# Mutating a minibinder against a bacterial cytotoxin

The target was a bacterial cytotoxin.

Target sequence: MAVYRPDIPPHVAQLIRHFPPELKRSVKQAVRSLSSNPFSGEPLLRELAGLWKYKVRRFRLIYEVDRKARLIRIFAIGHRREVYEELADRLRDARRRE

Starting minibinder: ENELKRMRKEILLYIKENAPKYYKIAKKILKKASGDEIEEAYSMVQQEIEAESNDGVSLFRQILFFYGDEDDYEKYEQ

Predicted structure:
Amino acid sequence: MAVYRPDIPPHVAQLIRHFPPELKRSVKQAVRSLSSNPFSGEPLLRELAGLWKYKVRRFRLIYEVDRKARLIRIFAIGHRREVYEELADRLRDARRRE
Amino acid sequence: ENELKRMRKEILLYIKENAPKYYKIAKKILKKASGDEIEEAYSMVQQEIEAESNDGVSLFRQILFFYGDEDDYEKYEQ
């Protein structure tokens, strides 16, 4: 059974570290679930095309799937209403600095 | 029992070879880890080897994320 390896950037891990214990456990379980089935989330559209979302209570875990490397790159976690705007801003800023 | 001991040693050897900076922290985390957690971490190492990855830092970050406590994070951030 193919398992995808999660890549959790330090800034995302730092955010999750400070979550309440029950939410932190839910996020860890979500990452385990995605490692076994990375396509169980929903693909994102428009300027976020190529990324995926996975529901964790009222939060969304945003990630990318690298099938060749069998890697899940965790991009962000945020409240379901705000996470798109924050991520879009970060992607715009990152592209500007390139 | 002896199997878990061997698994722990193999995980630590992988970290020593591929991310030696984090060896001491990893040893502390794995000493406190349950048998199920040791088996899970061992599977993570096997996945890195199968992927022909040499990114021991990524493997250590997974161990820290899933099993680390506040003291472990503080040492990592130093």

All structures and binding effects described here were predicted by computation, not measured.

## Glu77 to Arg

Changing the binder's Glu77 to Arg was expected to reduce affinity. From helix 5, the glutamate had hydrogen-bonded to the target's Gln14 and formed a salt bridge with its Arg17. The variant had no reliable binding pose, plausibly because it lost the acidic partner for Arg17.

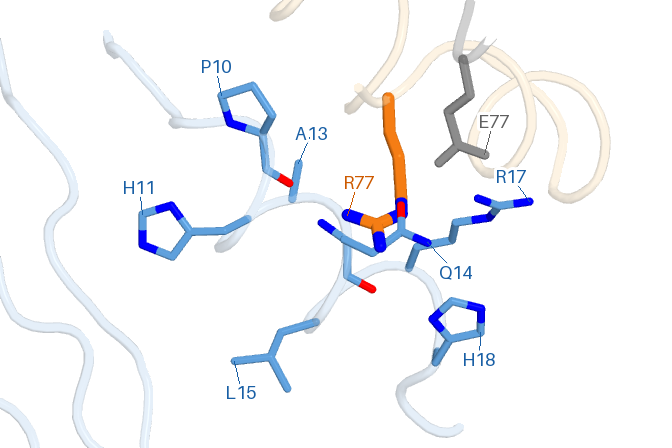
Glu77 to Arg, overlaid on the baseline pose near target Gln14 and Arg17, with the old side chain gray, the new one orange and target residues blue. In every panel, a dashed line is a polar contact in that particular model; the discussion ignores those that don't recur across predictions.

## Arg61 to Pro

Mutating Arg61 to Pro brought a large expected reduction in affinity. The arginine, in helix 4, had rested against the target's Pro10, but the variant could not be placed confidently. Proline lacks the backbone NH that a helix relies on, so it may have disturbed the helix as well as removing a contact.

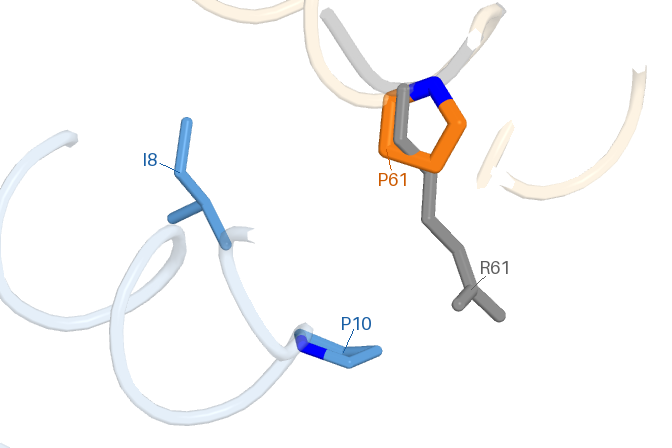
Arg61 to Pro, overlaid on the baseline pose beside target Ile8 and Pro10.

## Glu40 to Lys

With Glu40 changed to Lys, affinity was expected to fall sharply. This helix 3 glutamate had made a salt bridge with the target's Arg32. Lysine would set one positive charge against another, which may explain why no convincing pose emerged.

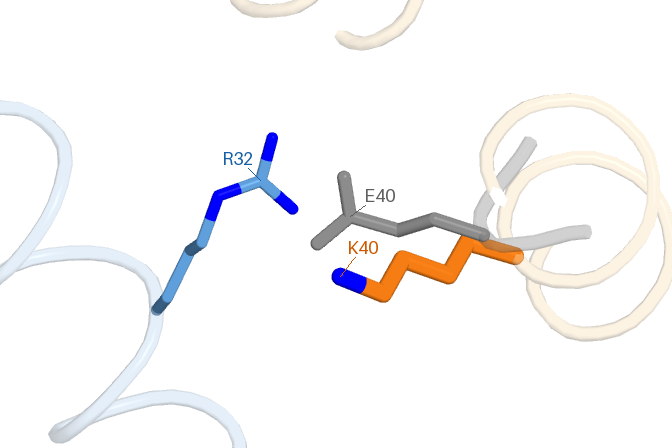
Glu40 to Lys, with target Arg32.

## Glu40 to Trp and Ser53 to Tyr

Together, Glu40 to Trp and Ser53 to Tyr were expected to reduce affinity greatly. Tryptophan could not reproduce the salt bridge to the target's Arg32, while Ser53, in a loop, had only grazed the target's Arg5. The pose became uncertain. The lost charge pair was a likely factor, but the mutations' effects could not be separated.

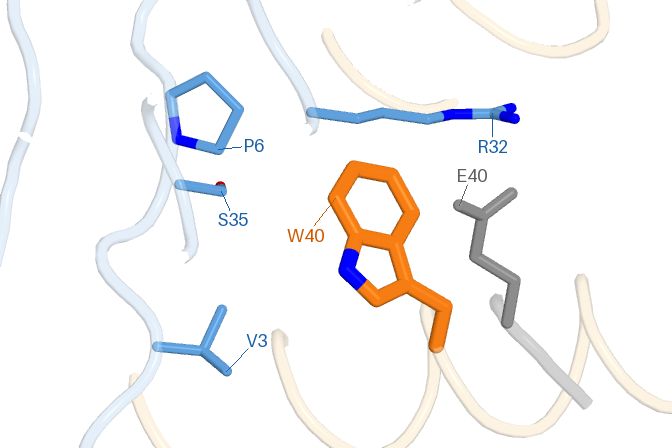
Glu40 to Trp, with target Val3, Pro6, Arg32 and Ser35.

## Glu77 to Val

A variant carrying Glu77 to Val was expected to have much lower affinity, and its pose was unreliable. Short, nonpolar valine could replace neither the hydrogen bond to the target's Gln14 nor the salt bridge to Arg17. Since valine is neutral, repulsion alone seemed unable to explain this position's sensitivity.

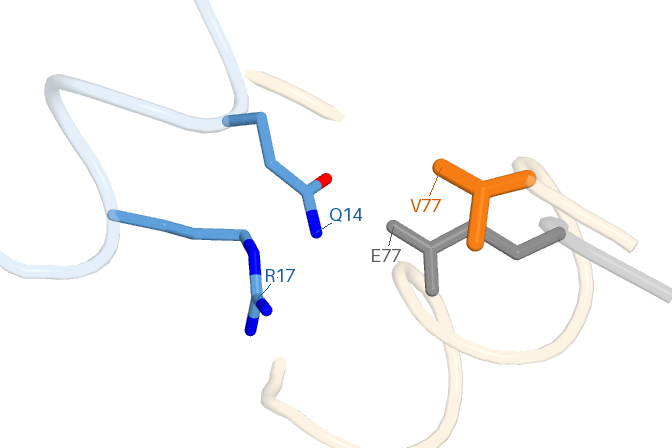
Glu77 to Val, with target Gln14 and Arg17.

## Glu77 to His

Glu77 to His was also expected to reduce affinity substantially, again leaving no dependable pose. Histidine can form hydrogen bonds but offers no negative charge to the target's Arg17. All three replacements had removed the carboxylate, suggesting that it mattered more than polarity alone.

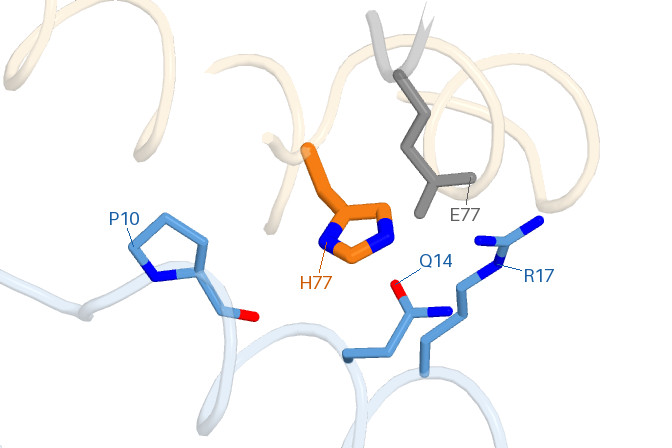
Glu77 to His, overlaid on the baseline pose near target Pro10, Gln14 and Arg17.

## Ser58 to Tyr

Replacing Ser58 with Tyr was expected to enhance affinity, and this variant became the baseline. The small helix 4 serine had only brushed the target's Pro6. Tyrosine lay against Arg5 and Pro6 and hydrogen-bonded to the Pro6 backbone. A larger side chain apparently reached a stretch of target strand that serine had left underused.

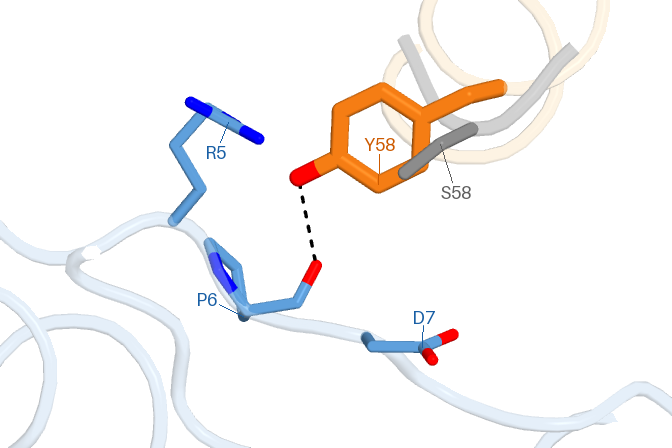
Ser58 to Tyr, with target Arg5, Pro6 and Asp7.

## Glu40 to Phe and Phe66 to Trp

Combining Glu40 to Phe with Phe66 to Trp was expected to reduce affinity severely. Glu40 had lain against the target's Arg32 and paired with its charge. Phe66, in helix 4, had packed against the target's Lys28, Val31 and Arg32, with a backbone hydrogen bond to Lys28. No trustworthy pose remained. The missing acid, the bulkier ring or both could have been responsible.

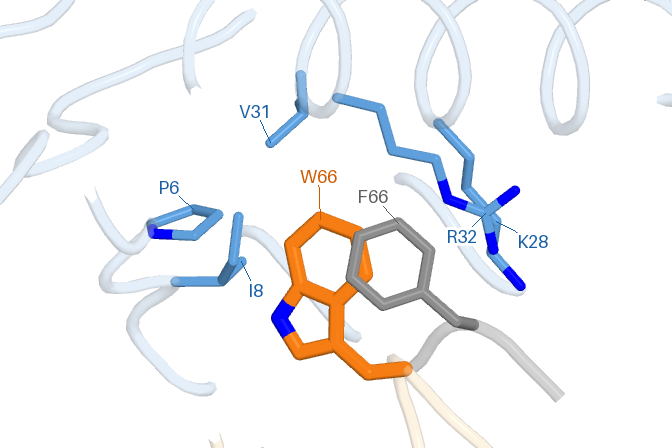
Phe66 to Trp, with target Pro6, Ile8, Lys28, Val31 and Arg32.

## Glu48 to Gln

For Glu48 to Gln, the expected result was a steep drop in affinity. The helix 3 glutamate's salt bridge with the target's Arg5 became a hydrogen bond from a neutral amide of similar size. That may have been a poorer pairing in this particular baseline, though the contact change hardly explained so large an effect.

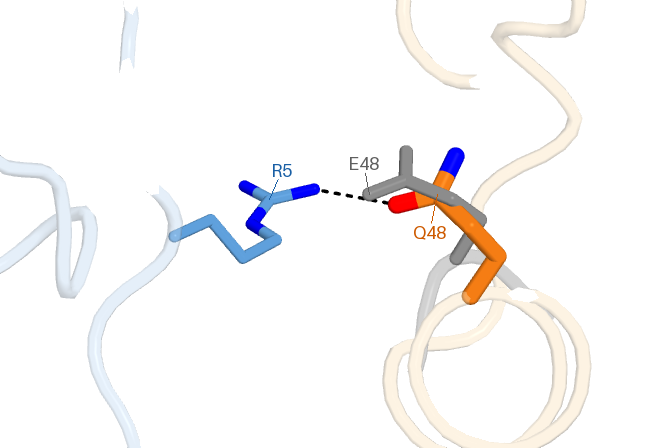
Glu48 to Gln, with target Arg5.

## Phe65 to Ile

Swapping Phe65 for Ile was expected to reduce affinity. From helix 4, the ring had spanned the target's Ile8, Ile16, Lys28 and Val31, while its backbone hydrogen-bonded to Lys28. Isoleucine kept Ile8 and Ile16 and picked up Ala13, but lost Lys28 and Val31.

The pose shifted too. The binder's Glu40 moved its salt bridge from Arg32 to Lys28, and Arg61 gained a hydrogen bond to the Ile8 backbone. Phe66 lost its backbone bond to Lys28 and its packing against Arg32. The broad aromatic ring probably covered this largely nonpolar patch better than a smaller, branched side chain could.

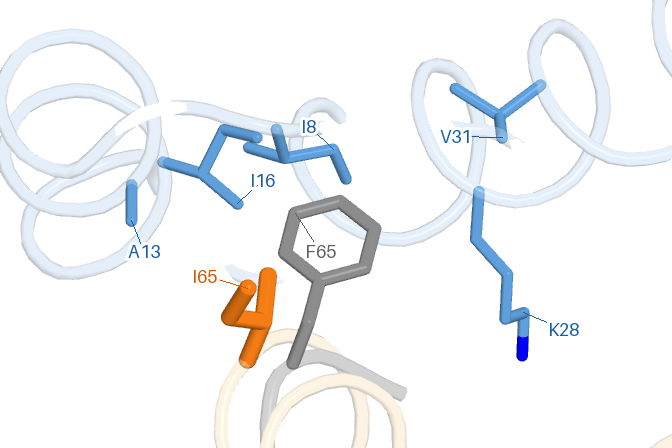
Phe65 to Ile, with target Ile8, Ala13, Ile16, Lys28 and Val31.

## Glu48 to Tyr

Affinity was expected to be far lower after mutating Glu48 to Tyr. The salt bridge to the target's Arg5 was given up, and no clear pose took its place. A rigid, bulky ring may have fitted poorly where a flexible polar side chain had met the arginine.

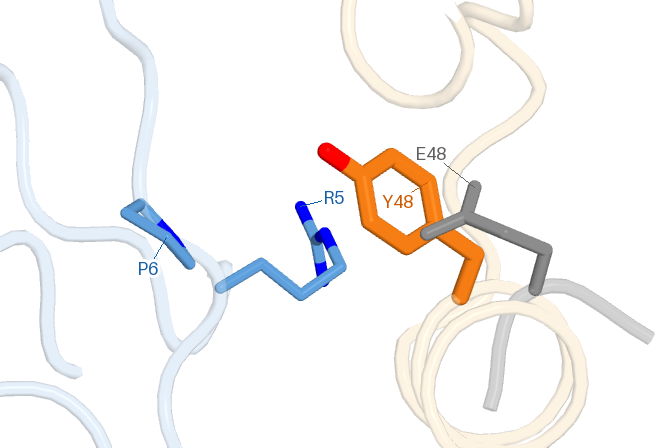
Glu48 to Tyr, with target Arg5 and Pro6.

## Tyr58 to Leu

Tyr58 to Leu was expected to enhance affinity greatly, making it the new baseline. Leucine gave up the tyrosine's contacts with the target's Arg5 and Pro6, including the hydrogen bond, and packed against Asp7 instead. Elsewhere, the binder's Glu48 and Ala51 settled against Arg5, and Arg61 against Pro10. Leucine may have been large enough to reach the strand yet compact enough to let its neighbors fit closely.

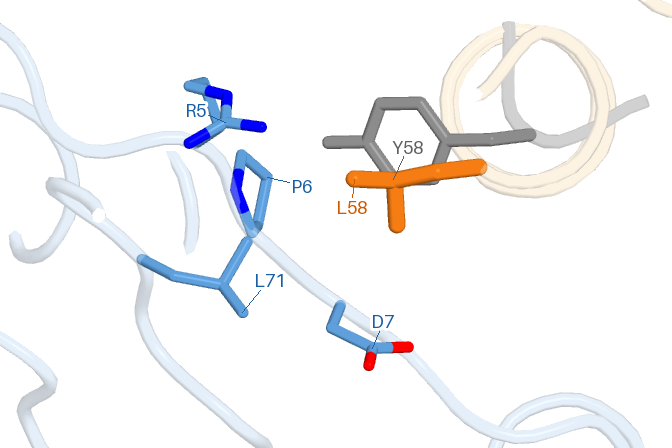
Tyr58 to Leu, with target Arg5, Pro6, Asp7 and Leu71.

## Glu70 to Asp

Shortening Glu70 to Asp was expected to leave affinity about the same, so the baseline kept glutamate. In helix 5, aspartate preserved the salt bridge with the target's Arg17 but no longer packed against it. The charge seemed to count for more than the extra methylene group.

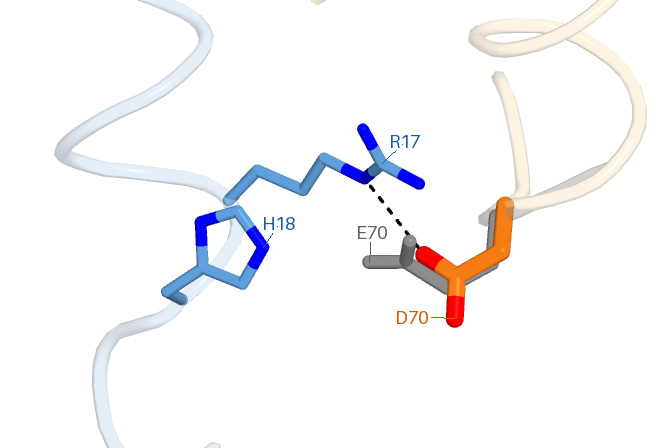
Glu70 to Asp, with target Arg17 and His18.

## Gln62 to Glu and Phe65 to Asn

Pairing Gln62 to Glu with Phe65 to Asn produced a large expected loss of affinity. Gln62, in helix 4, had packed against the target's Pro6 and hydrogen-bonded to its backbone, while Phe65 had covered the patch around Ile8, Ile16 and Val31. The variant's pose was unresolved. Glutamate lacks glutamine's hydrogen-bond donor and asparagine is small and polar, so either mutation could have contributed.

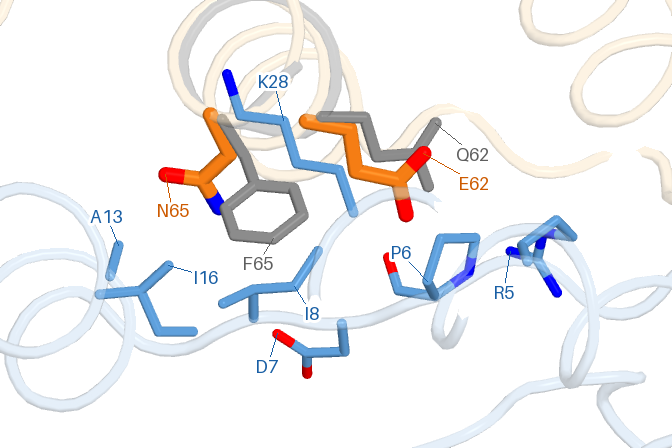
Gln62 to Glu and Phe65 to Asn, overlaid on the baseline pose near target Pro6, Ile8, Ile16 and Lys28.

## Gln47 to Ala and Glu48 to Gln

Made together, Gln47 to Ala and Glu48 to Gln were expected to enhance affinity, and both entered the baseline. In helix 3, Gln47 had touched the target's Val3, whereas alanine packed against Arg5. Gln48 kept the glutamate's packing against Arg5 and exchanged its salt bridge for a hydrogen bond.

Glu48 to Gln alone had been strongly unfavorable, but that variant carried Gln47 and Tyr58. The smaller neighbor at 47, the leucine at 58 or both may have changed how glutamine met Arg5, so the gain could not be assigned to a single mutation.

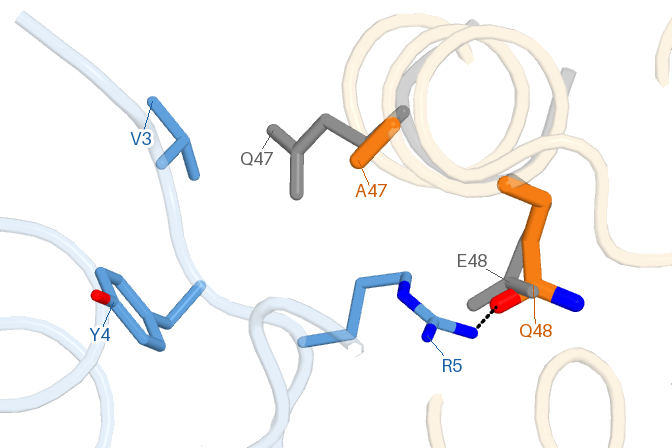
Gln47 to Ala and Glu48 to Gln, with target Val3, Tyr4 and Arg5.

## Met44 to Leu

Little change in affinity was expected from Met44 to Leu, and it was not carried forward. The helix 3 methionine had made no consistent target contact, and leucine only skimmed the target's Pro6. The binder's Phe66 also gained contact with Pro6, but these additions apparently mattered little.

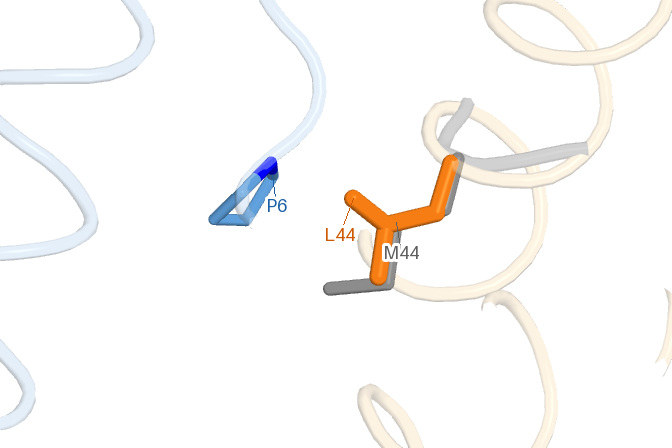
Met44 to Leu, with target Pro6.

## The final design and what the target favored

The best design carried Gln47 to Ala, Glu48 to Gln and Ser58 to Leu. Its interface was confidently modelled, and its expected affinity was far higher than the starting design's.

Final sequence: ENELKRMRKEILLYIKENAPKYYKIAKKILKKASGDEIEEAYSMVQAQIEAESNDGVLLFRQILFFYGDEDDYEKYEQ

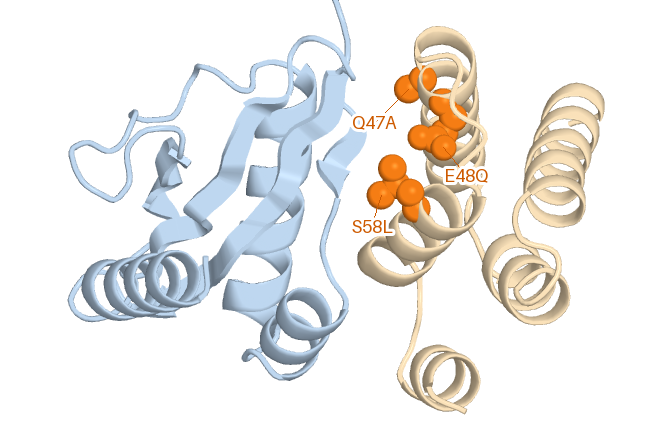
The final complex, with the target pale blue, the binder pale orange and side chains that differ from the start as orange spheres.

The predictions favored acidic binder residues opposite the target's Arg32 and Arg17. Glu40 served the first, while Glu70 and Glu77 served the second, with Tyr73 packed alongside. Aspartate was tolerated at 70, but every variant that removed the acid at 40 or 77 fared worse.

On helix 4, they favored Phe65 over the target's Ile8, Ile16, Lys28 and Val31, and a medium-sized hydrophobic residue at 58, where leucine beat both serine and tyrosine. Arg61 met the target's Pro10 and, in the final model, formed a salt bridge with Asp7. Gln62 and Phe66 held contacts with Pro6 and Val31 respectively, though neither was mutated alone.

Around the target's Arg5, the preferred arrangement was Ala47 and Ala51 for close packing and Gln48 for a hydrogen bond, with that glutamine favored only in the company of Ala47 and Leu58. The predictions argued against proline at 61, tyrosine at 48, a smaller side chain at 65 and the loss of the acids facing Arg17 and Arg32.